The binder covers a leucine-rich stripe, edged with charged residues, along the long C-terminal helix of a KfrA N-terminal DNA-binding domain-containing protein from an unclassified Rheinheimera. It also reaches a patch of shorter helices nearer the target's N-terminus. All structures and binding effects described here are predicted by computation, not measured at the bench.

Target sequence: MTALYSLVCQIAATLQQEGKTPSLALVRARAGKGVAAPELFSAYQQWRANPPAALPDAAQPDNNLLQQEALPAAETVDLAVLQQDIRRLEQKLDQALLLLQQLQDKS

Starting binder, a two-helix minibinder of 73 residues: SSSEEEEEEELKEELKKLIKEIEESLEEILKRIIKLKEKAKKHGNEELVEELEAPYEAAKEIKKILEEIKAAI

The predicted pose of the binder on its target:
């Protein structure tokens, strides 16, 4: 358990340095095949509840203001819609893993 | 004990519904990401191509996690 929490913290810090949101899906992609998603989810939830002393970078969204290019507005709207849809799927995935944990606890 | 079996079956049904919803949306989203990435490359919008990498990686991993959930049921 402690090892998985430490791994999640390291991956989340790396993702934040890259300007990416440390979602469960991205953390899992970096952790590799050695850890099943339900086990990693527990460590991920622990990380979200108790971030390490390293500051979360969620408070630094202003750095992406430089992405203002003069390219077609339709592609920019499509990206925003895709990002919203991905966030909705990540929320549904978190809910599915919570239901799975409840099922495993009842068995 | 029959009340526990009813609760377990309700939980399983709810989980299966959610998995199906995610799978359907995920397939559409993957197609849209690929199409938008191709359009961005055609227009020379390399910033958009780079910005699509994280959503694409996340969508692929969501699919893998769904398969693991289905196997655990």
């Amino acid at each position: 358990m402690t090892a998985l929490y430490s791994l999640v913290c390291q991956i989340a810090a790396t993702l934040q340095q890259e300007g990416k949101t440390p979602s469960l899906a991205l953390v899992r992609a970096r952790a590799g095949k050695g850890v099943a998603a339900p086990e990693l989810f527990s460590a991920y939830q622990q990380w979200r509840a108790n971030p390490p002393a390293a500051l979360p970078d969620a408070a630094q969204p202003d750095n992406n203001l430089l992405q203002q290019e003069a390219l077609p507005a339709a592609e920019t709207v499509d990206l925003a819609v895709l990002q919203q849809d991905i966030r909705r799927l990540e929320q549904k995935l978190d809910q599915a893993l919570l239901l799975l944990q409840q099922l495993q606890d009842k068995s | 004990s029959s009340s526990e079996e009813e609760e377990e079956e309700e939980l399983k049904e709810e989980l299966k519904k959610l998995i199906k919803e995610i799978e359907e949306s995920l397939e559409e989203i993957l197609k849209r990401i690929i199409k938008l990435k191709e359009k961005a490359k055609k227009h020379g919008n390399e910033e958009l191509v780079e910005e699509l990498e994280a959503p694409y990686e996340a969508a692929k991993e969501i699919k893998k996690i769904l398969e693991e959930i289905k196997a655990a049921i």

The binder's first helix follows the stripe, while its second touches both stripe and patch. Each candidate adds edits to the template, meaning the best design so far. Edits are always to the binder, and residues of the target are labelled as such.

The first candidate has leucine in place of Glu4, asparagine in place of Glu51 and glutamate in place of Ala54. The calculation rates it level with the template, which stays. Glu54 adds target Leu26 to its contact with Lys20, but the shorter Asn51 nearly loses target Leu79, so gain and loss may cancel. Position 4 makes no lasting contact.

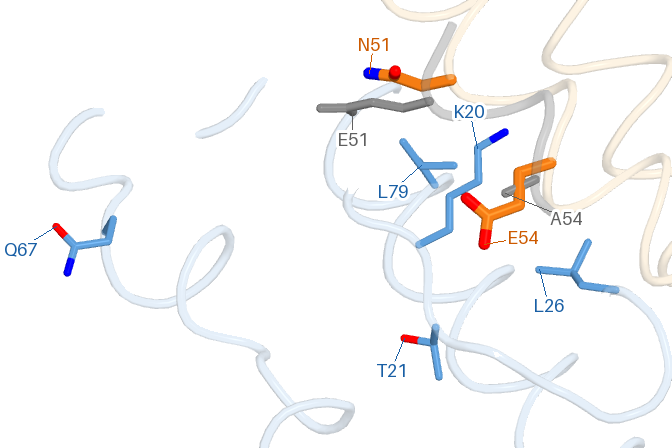
Glutamate in place of Ala54 and asparagine in place of Glu51 near target Lys20, Leu26 and Leu79, with old side chains gray, new ones orange and target residues blue. Here and below, any dashes link polar atoms that lie close in one sampled model; only those that persist from model to model count as bonds in the text.

Tyrosine in place of Leu52, with methionine in place of Ala72, is neither favored nor disfavored. The larger side chains reach further, Tyr52 to target Leu82 and Met72 to target Pro38. Binder Ile29 and Leu48 lose hydrophobic contacts, however, perhaps offsetting this.

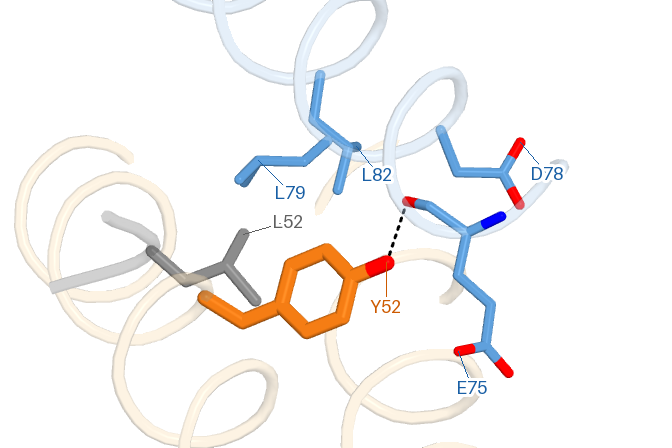
Tyrosine in place of Leu52, beside target Leu79 and Leu82.

Leucine in place of Glu4 and asparagine in place of Glu51 return, now with phenylalanine in place of Tyr56. Again the calculation has no preference. Positions 4 and 56 do not engage the target, and the looser contact between Asn51 and target Leu79 seems tolerable.

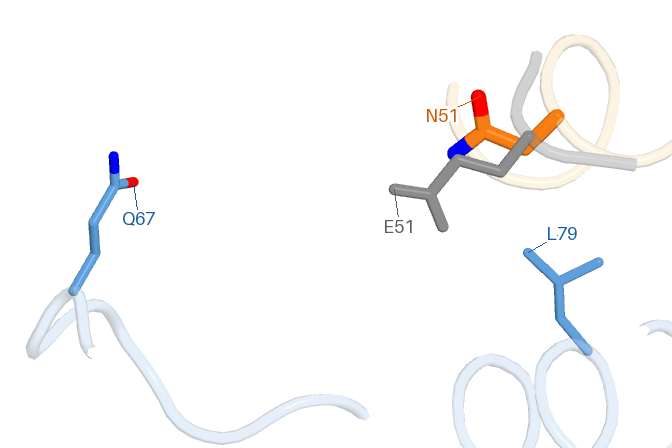
Asparagine in place of Glu51, near target Gln67 and Leu79.

A candidate with glutamine in place of Arg32 and leucine in place of both Pro55 and Ala59 is disfavored. The leucines settle against target Ile86 and Ala25, but neutral Gln32 gives up the salt bridge to target Asp85 and most contact with Leu82. That loss is one possible cause.

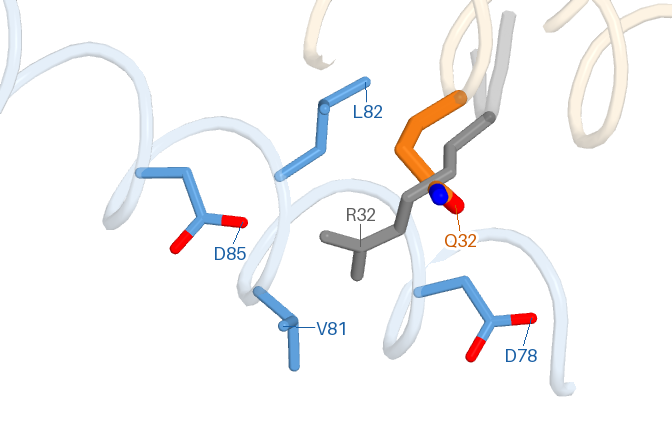
Glutamine in place of Arg32, near target Leu82 and Asp85.

Next come valine in place of Leu18 and isoleucine in place of Ala58. The calculation favors the pair, and this becomes the template. Val18, in the first helix, keeps target Gln95 and Ala96 while releasing Lys92. Ile58, in the second, spans target Leu26 and Ile86, where alanine reached only Leu26. Filling hydrophobic space between patch and stripe plausibly helps, though neither edit is tested alone.

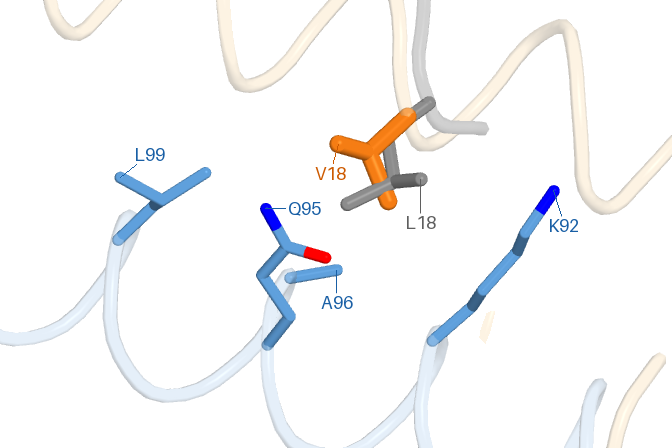
Valine in place of Leu18, among target Lys92, Gln95, Ala96 and Leu99.

Asparagine in place of Glu21, tyrosine in place of His43 and valine in place of Pro55 leave the prediction essentially unchanged. The salt bridge to target Lys92 becomes a hydrogen bond, and Tyr43 rests against target Glu75 without histidine's hydrogen bond. Closer packing of Val55 on target Ile86 may compensate.

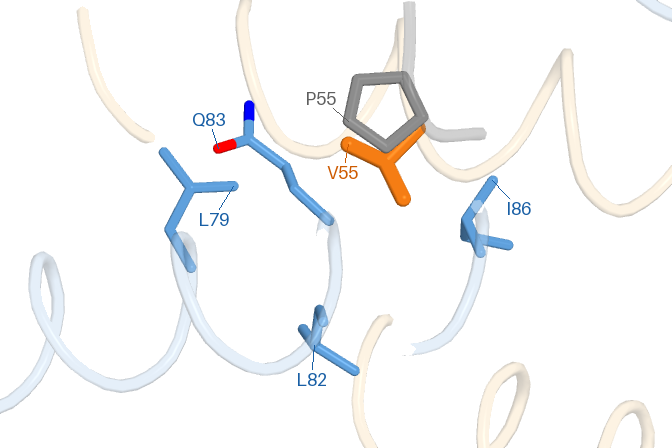
Valine in place of Pro55, near target Leu82 and Ile86.

With methionine in place of Glu51 and arginine in place of Ile69, the candidate is strongly disfavored. Met51 keeps target Leu79 and adds Leu71. Arg69 still lies against target Leu97 and Leu100, but puts a charge among oily side chains. The cost of stripping water from that charge is the likelier explanation.

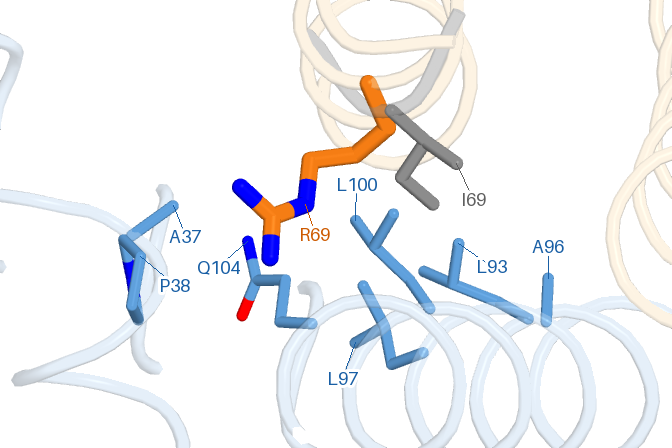
Arginine in place of Ile69, beside target Leu97 and Leu100.

The following candidate combines tyrosine in place of Leu52, glutamate in place of Ala54 and methionine in place of Ala72. It is favored by the calculation, and all three edits carry forward. Tyr52 packs against target Leu79 and Leu82, which leucine only grazes in this template. Glu54 forms a salt bridge with target Lys20, and Met72 adds target Pro38 to Leu100. Each edit appeared earlier in a neutral candidate, so the gain may depend on their combination or on the changed template.

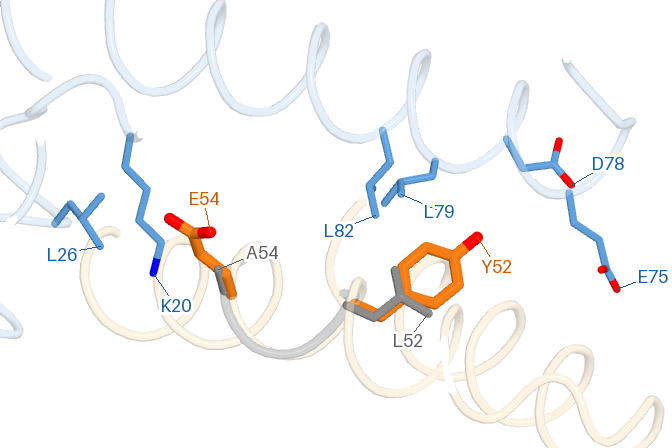
Tyrosine in place of Leu52 and glutamate in place of Ala54, with target Lys20, Leu79 and Leu82.

The calculation heavily disfavors glutamine in place of Glu21, tryptophan in place of Pro55 and valine in place of Ile65. Ile65 nestles among target Leu24, Arg28, Ala37 and Leu93, whereas valine retains only Leu93. Trp55 gains contacts, but its bulk may crowd binder Ile58, which leaves target Ile86. Gln21 reduces the bridge with target Lys92 to a hydrogen bond, a change tolerated earlier with asparagine.

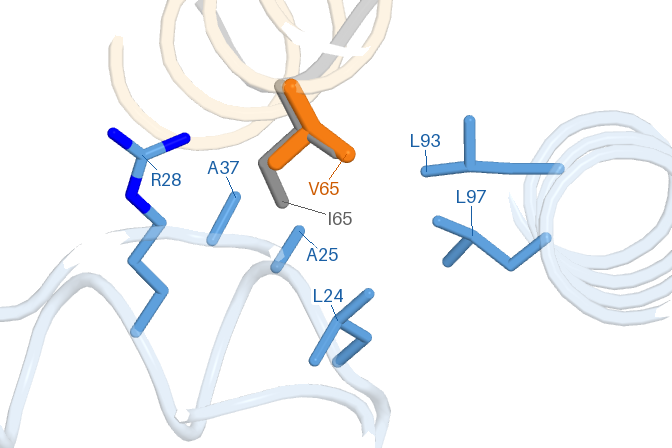
Valine in place of Ile65, with target Leu24, Arg28, Ala37 and Leu93.

Glycine in place of Ser25 and methionine in place of Leu48 make no appreciable difference. Position 25 only brushes target Leu89 either way, and the similarly hydrophobic methionine preserves leucine's contacts with target Glu75 and Leu79.

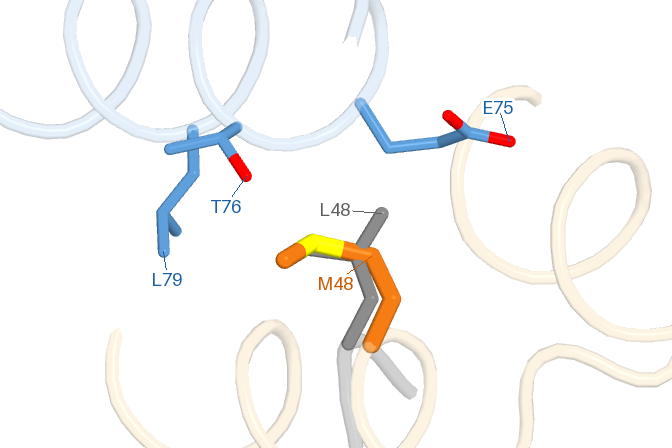
Methionine in place of Leu48, beside target Glu75 and Leu79.

Another candidate carries leucine in place of Arg32, aspartate in place of Glu51 and lysine in place of Glu68. It is sharply disfavored. Glu68 pairs with target Arg28 and hydrogen bonds to the backbone of Ala37; lysine loses both interactions and sets positive charge beside positive charge. Leu32 also drops the bridge to target Asp85, while Asp51 keeps target Leu79. The lost charge pairs probably explain the result.

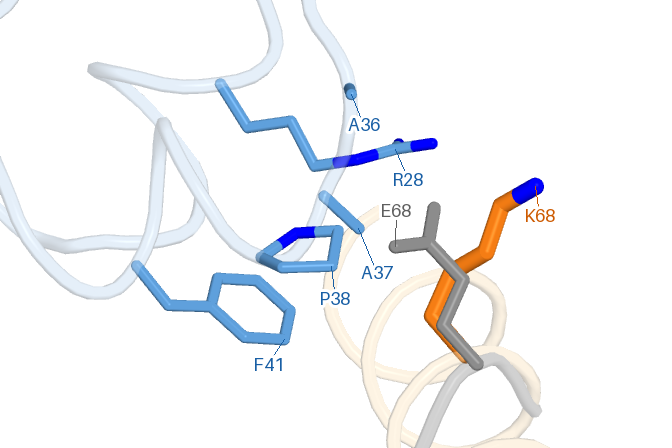
Lysine in place of Glu68, near target Arg28 and Ala37.

Tyrosine in place of Asn45, alanine in place of Glu54 and aspartate in place of Ile58 are together disfavored. Tyr45, in the binder's loop, trades a hydrogen bond to target Glu75 for contact with Pro72, and Ala54 loses the bridge to target Lys20. Asp58 finds hydrogen bonds to the target backbone at Leu24 and Ala25, but leaves Leu26 and sits near the like-charged Glu90. Any of these may contribute.

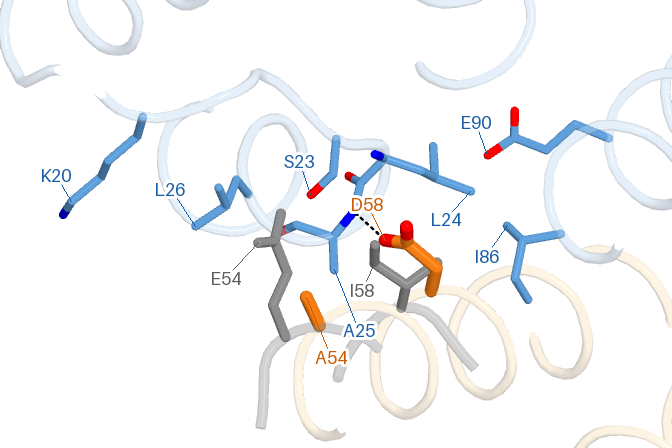
Aspartate in place of Ile58 and alanine in place of Glu54, with target Lys20, Leu26, Ile86 and Glu90.

With lysine in place of Glu7 and aspartate in place of both Lys12 and Leu36, the calculation is indifferent. Yet Lys7 turns a salt bridge with target Lys106 into a like-charge pairing, Asp36 faces target Asp78, and Asp12 nearly loses target Leu103. The contacts do not explain this tolerance, although water may screen charges toward the ends of the interface.

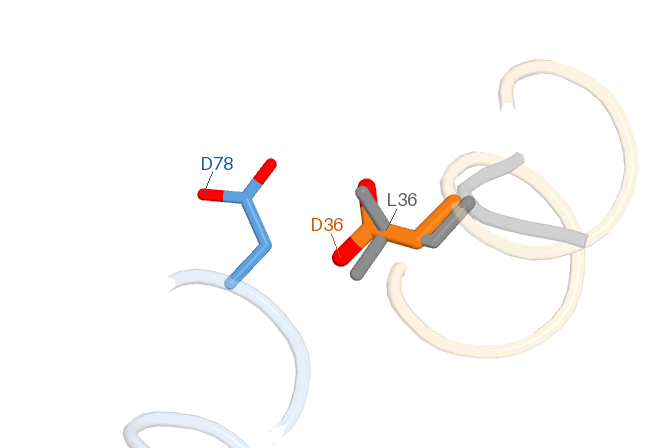
Aspartate in place of Leu36, next to target Asp78.

Histidine in place of Leu11, glutamate in place of Leu15 and phenylalanine in place of Met72 give a disfavored candidate. His11 keeps target Leu103 but loses Gln102 and Lys106. Glu15 presses a charge against target Ala96, Leu99 and Leu100, a surface chemically better suited to leucine. Phe72 keeps methionine's partners, so the first two edits look more suspect.

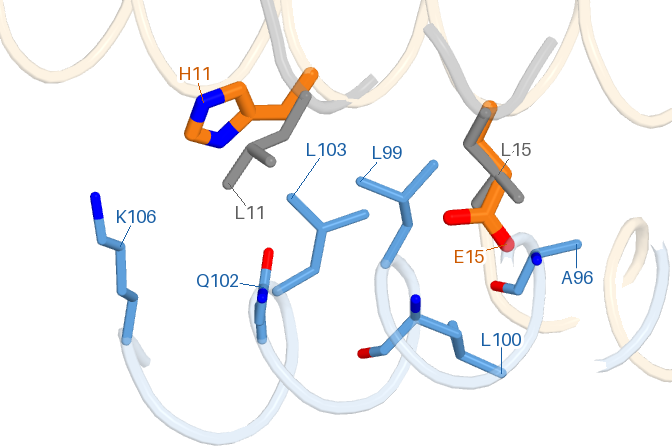
Glutamate in place of Leu15 and histidine in place of Leu11, along target Ala96, Leu99, Leu100 and Leu103.

The calculation disfavors phenylalanine in place of Leu15, leucine in place of Arg32 and tyrosine in place of Glu61. Phe15 extends to target Leu103, and Tyr61 exchanges a salt bridge with target Arg28 for packing on Leu24 and a backbone hydrogen bond at Ala37. Leu32 forfeits the bridge to target Asp85. That recurring loss may matter, as may the bulk of the new rings.

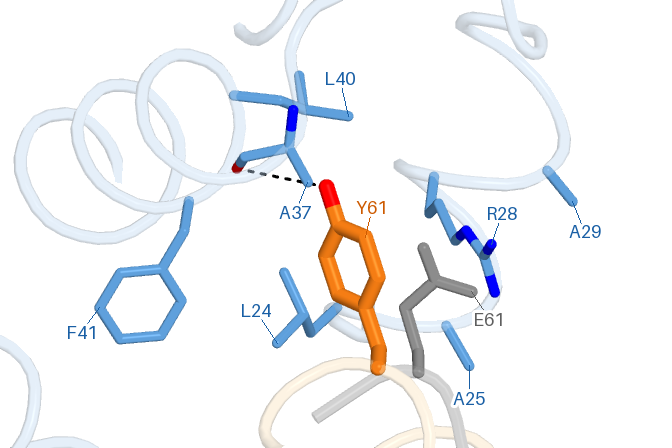
Tyrosine in place of Glu61, among target Leu24, Arg28 and Ala37.

A candidate bearing leucine in place of Glu8, arginine in place of Pro55 and histidine in place of Ile65 is disfavored by a wide margin. Leu8 packs on target Leu103, and Arg55 hydrogen bonds to target Gln83. His65 reaches target Phe41 but abandons Leu24, Arg28 and Ala37. As before, replacing Ile65 coincides with a bulky residue at 55 and with binder Ile58 leaving target Ile86, so the causes cannot be separated.

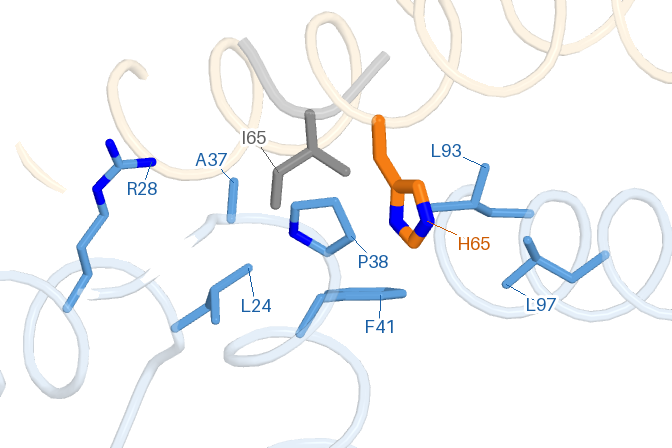
Histidine in place of Ile65, with target Leu24, Ala37, Phe41 and Leu93.

Threonine in place of Ile29, with proline in place of Ile62, is also strongly disfavored. Thr29 only skims target Asp85 and Ile86, and Pro62 largely withdraws from target Leu89 and Leu93. Both thin the central packing, and proline, lacking a backbone amide hydrogen, may also distort the second helix.

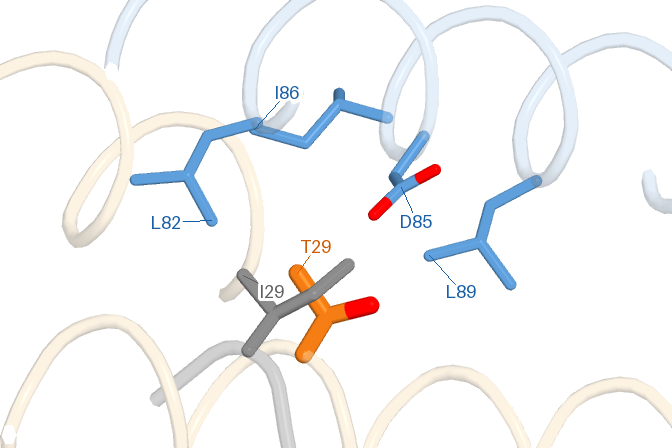
Threonine in place of Ile29, near target Asp85, Ile86 and Leu89.

Proline in place of Ser2, lysine in place of Glu8 and valine in place of Glu61 are favored by the calculation, making a new template. Pro2 has no stable target contact, while Lys8 lies more closely against target Leu103. Val61 loses the bridge to target Arg28 but still packs on it and on Ala25, which binder Ile62 now reaches too. A compact side chain may suit this spot, with binder Glu68 still pairing with the arginine, but no edit can be credited alone.

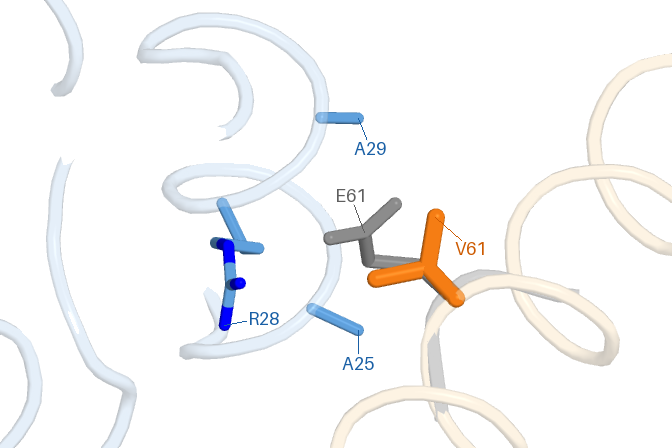
Valine in place of Glu61, beside target Ala25 and Arg28.

With tryptophan in place of Glu14 and lysine in place of Ile58, the calculation strongly disfavors the candidate. Trp14 touches target Leu99 just as glutamate does. Lys58 shifts from target Leu26 to Ile86, and binder Glu54 loses its bridge to target Lys20. Together with the aspartate result, this suggests that position 58 accommodates either charge poorly.

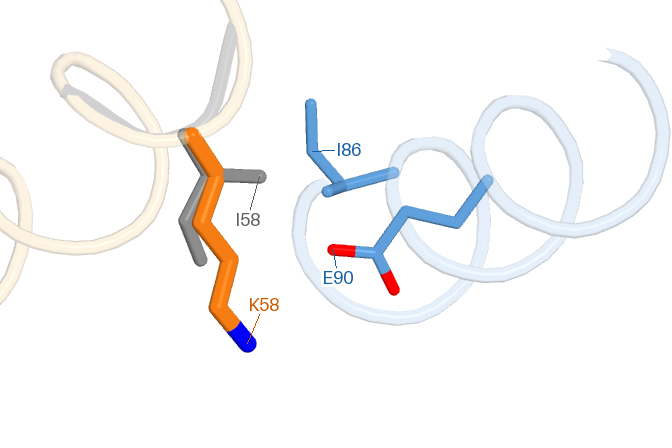
Lysine in place of Ile58, near target Ile86 and Glu90, with the old binder laid onto the new pose.

The best design overall is the template carrying Pro2, Lys8, Val18, Tyr52, Glu54, Ile58, Val61 and Met72. The calculation strongly favors it over the start and models its interface with confidence.

Its sequence: SPSEEEEKEELKEELKKVIKEIEESLEEILKRIIKLKEKAKKHGNEELVEEYEEPYEIAKVIKKILEEIKAMI

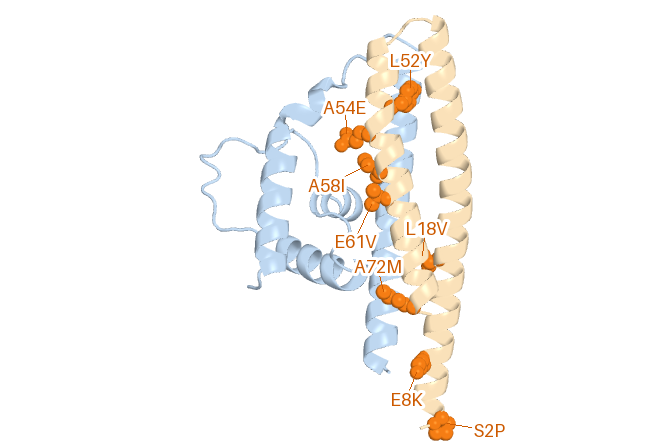
The whole final complex, with the target pale blue, the binder pale orange and side chains that differ from the start as orange spheres.

For this target, the predictions favor hydrophobic side chains along the stripe and where it meets the patch: leucine at binder positions 11 and 15, and isoleucine at 29, 58, 62, 65 and 69. They favor designs with compact valines at 18 and 61, and with Tyr52 and Met72 extending the packing to target Leu82 and Pro38. Around this core, they favor Arg32, Glu54 and Glu68 opposite target Asp85, Lys20 and Arg28, while the charge pairs at binder positions 7, 21 and 61 appear dispensable. Because edits come in groups, these preferences are inferences. What the predictions argue against is charge at binder positions 15, 58 or 69, lysine at 68, proline at 62, large side chains at 55, and a smaller or more polar residue at 29 or 65.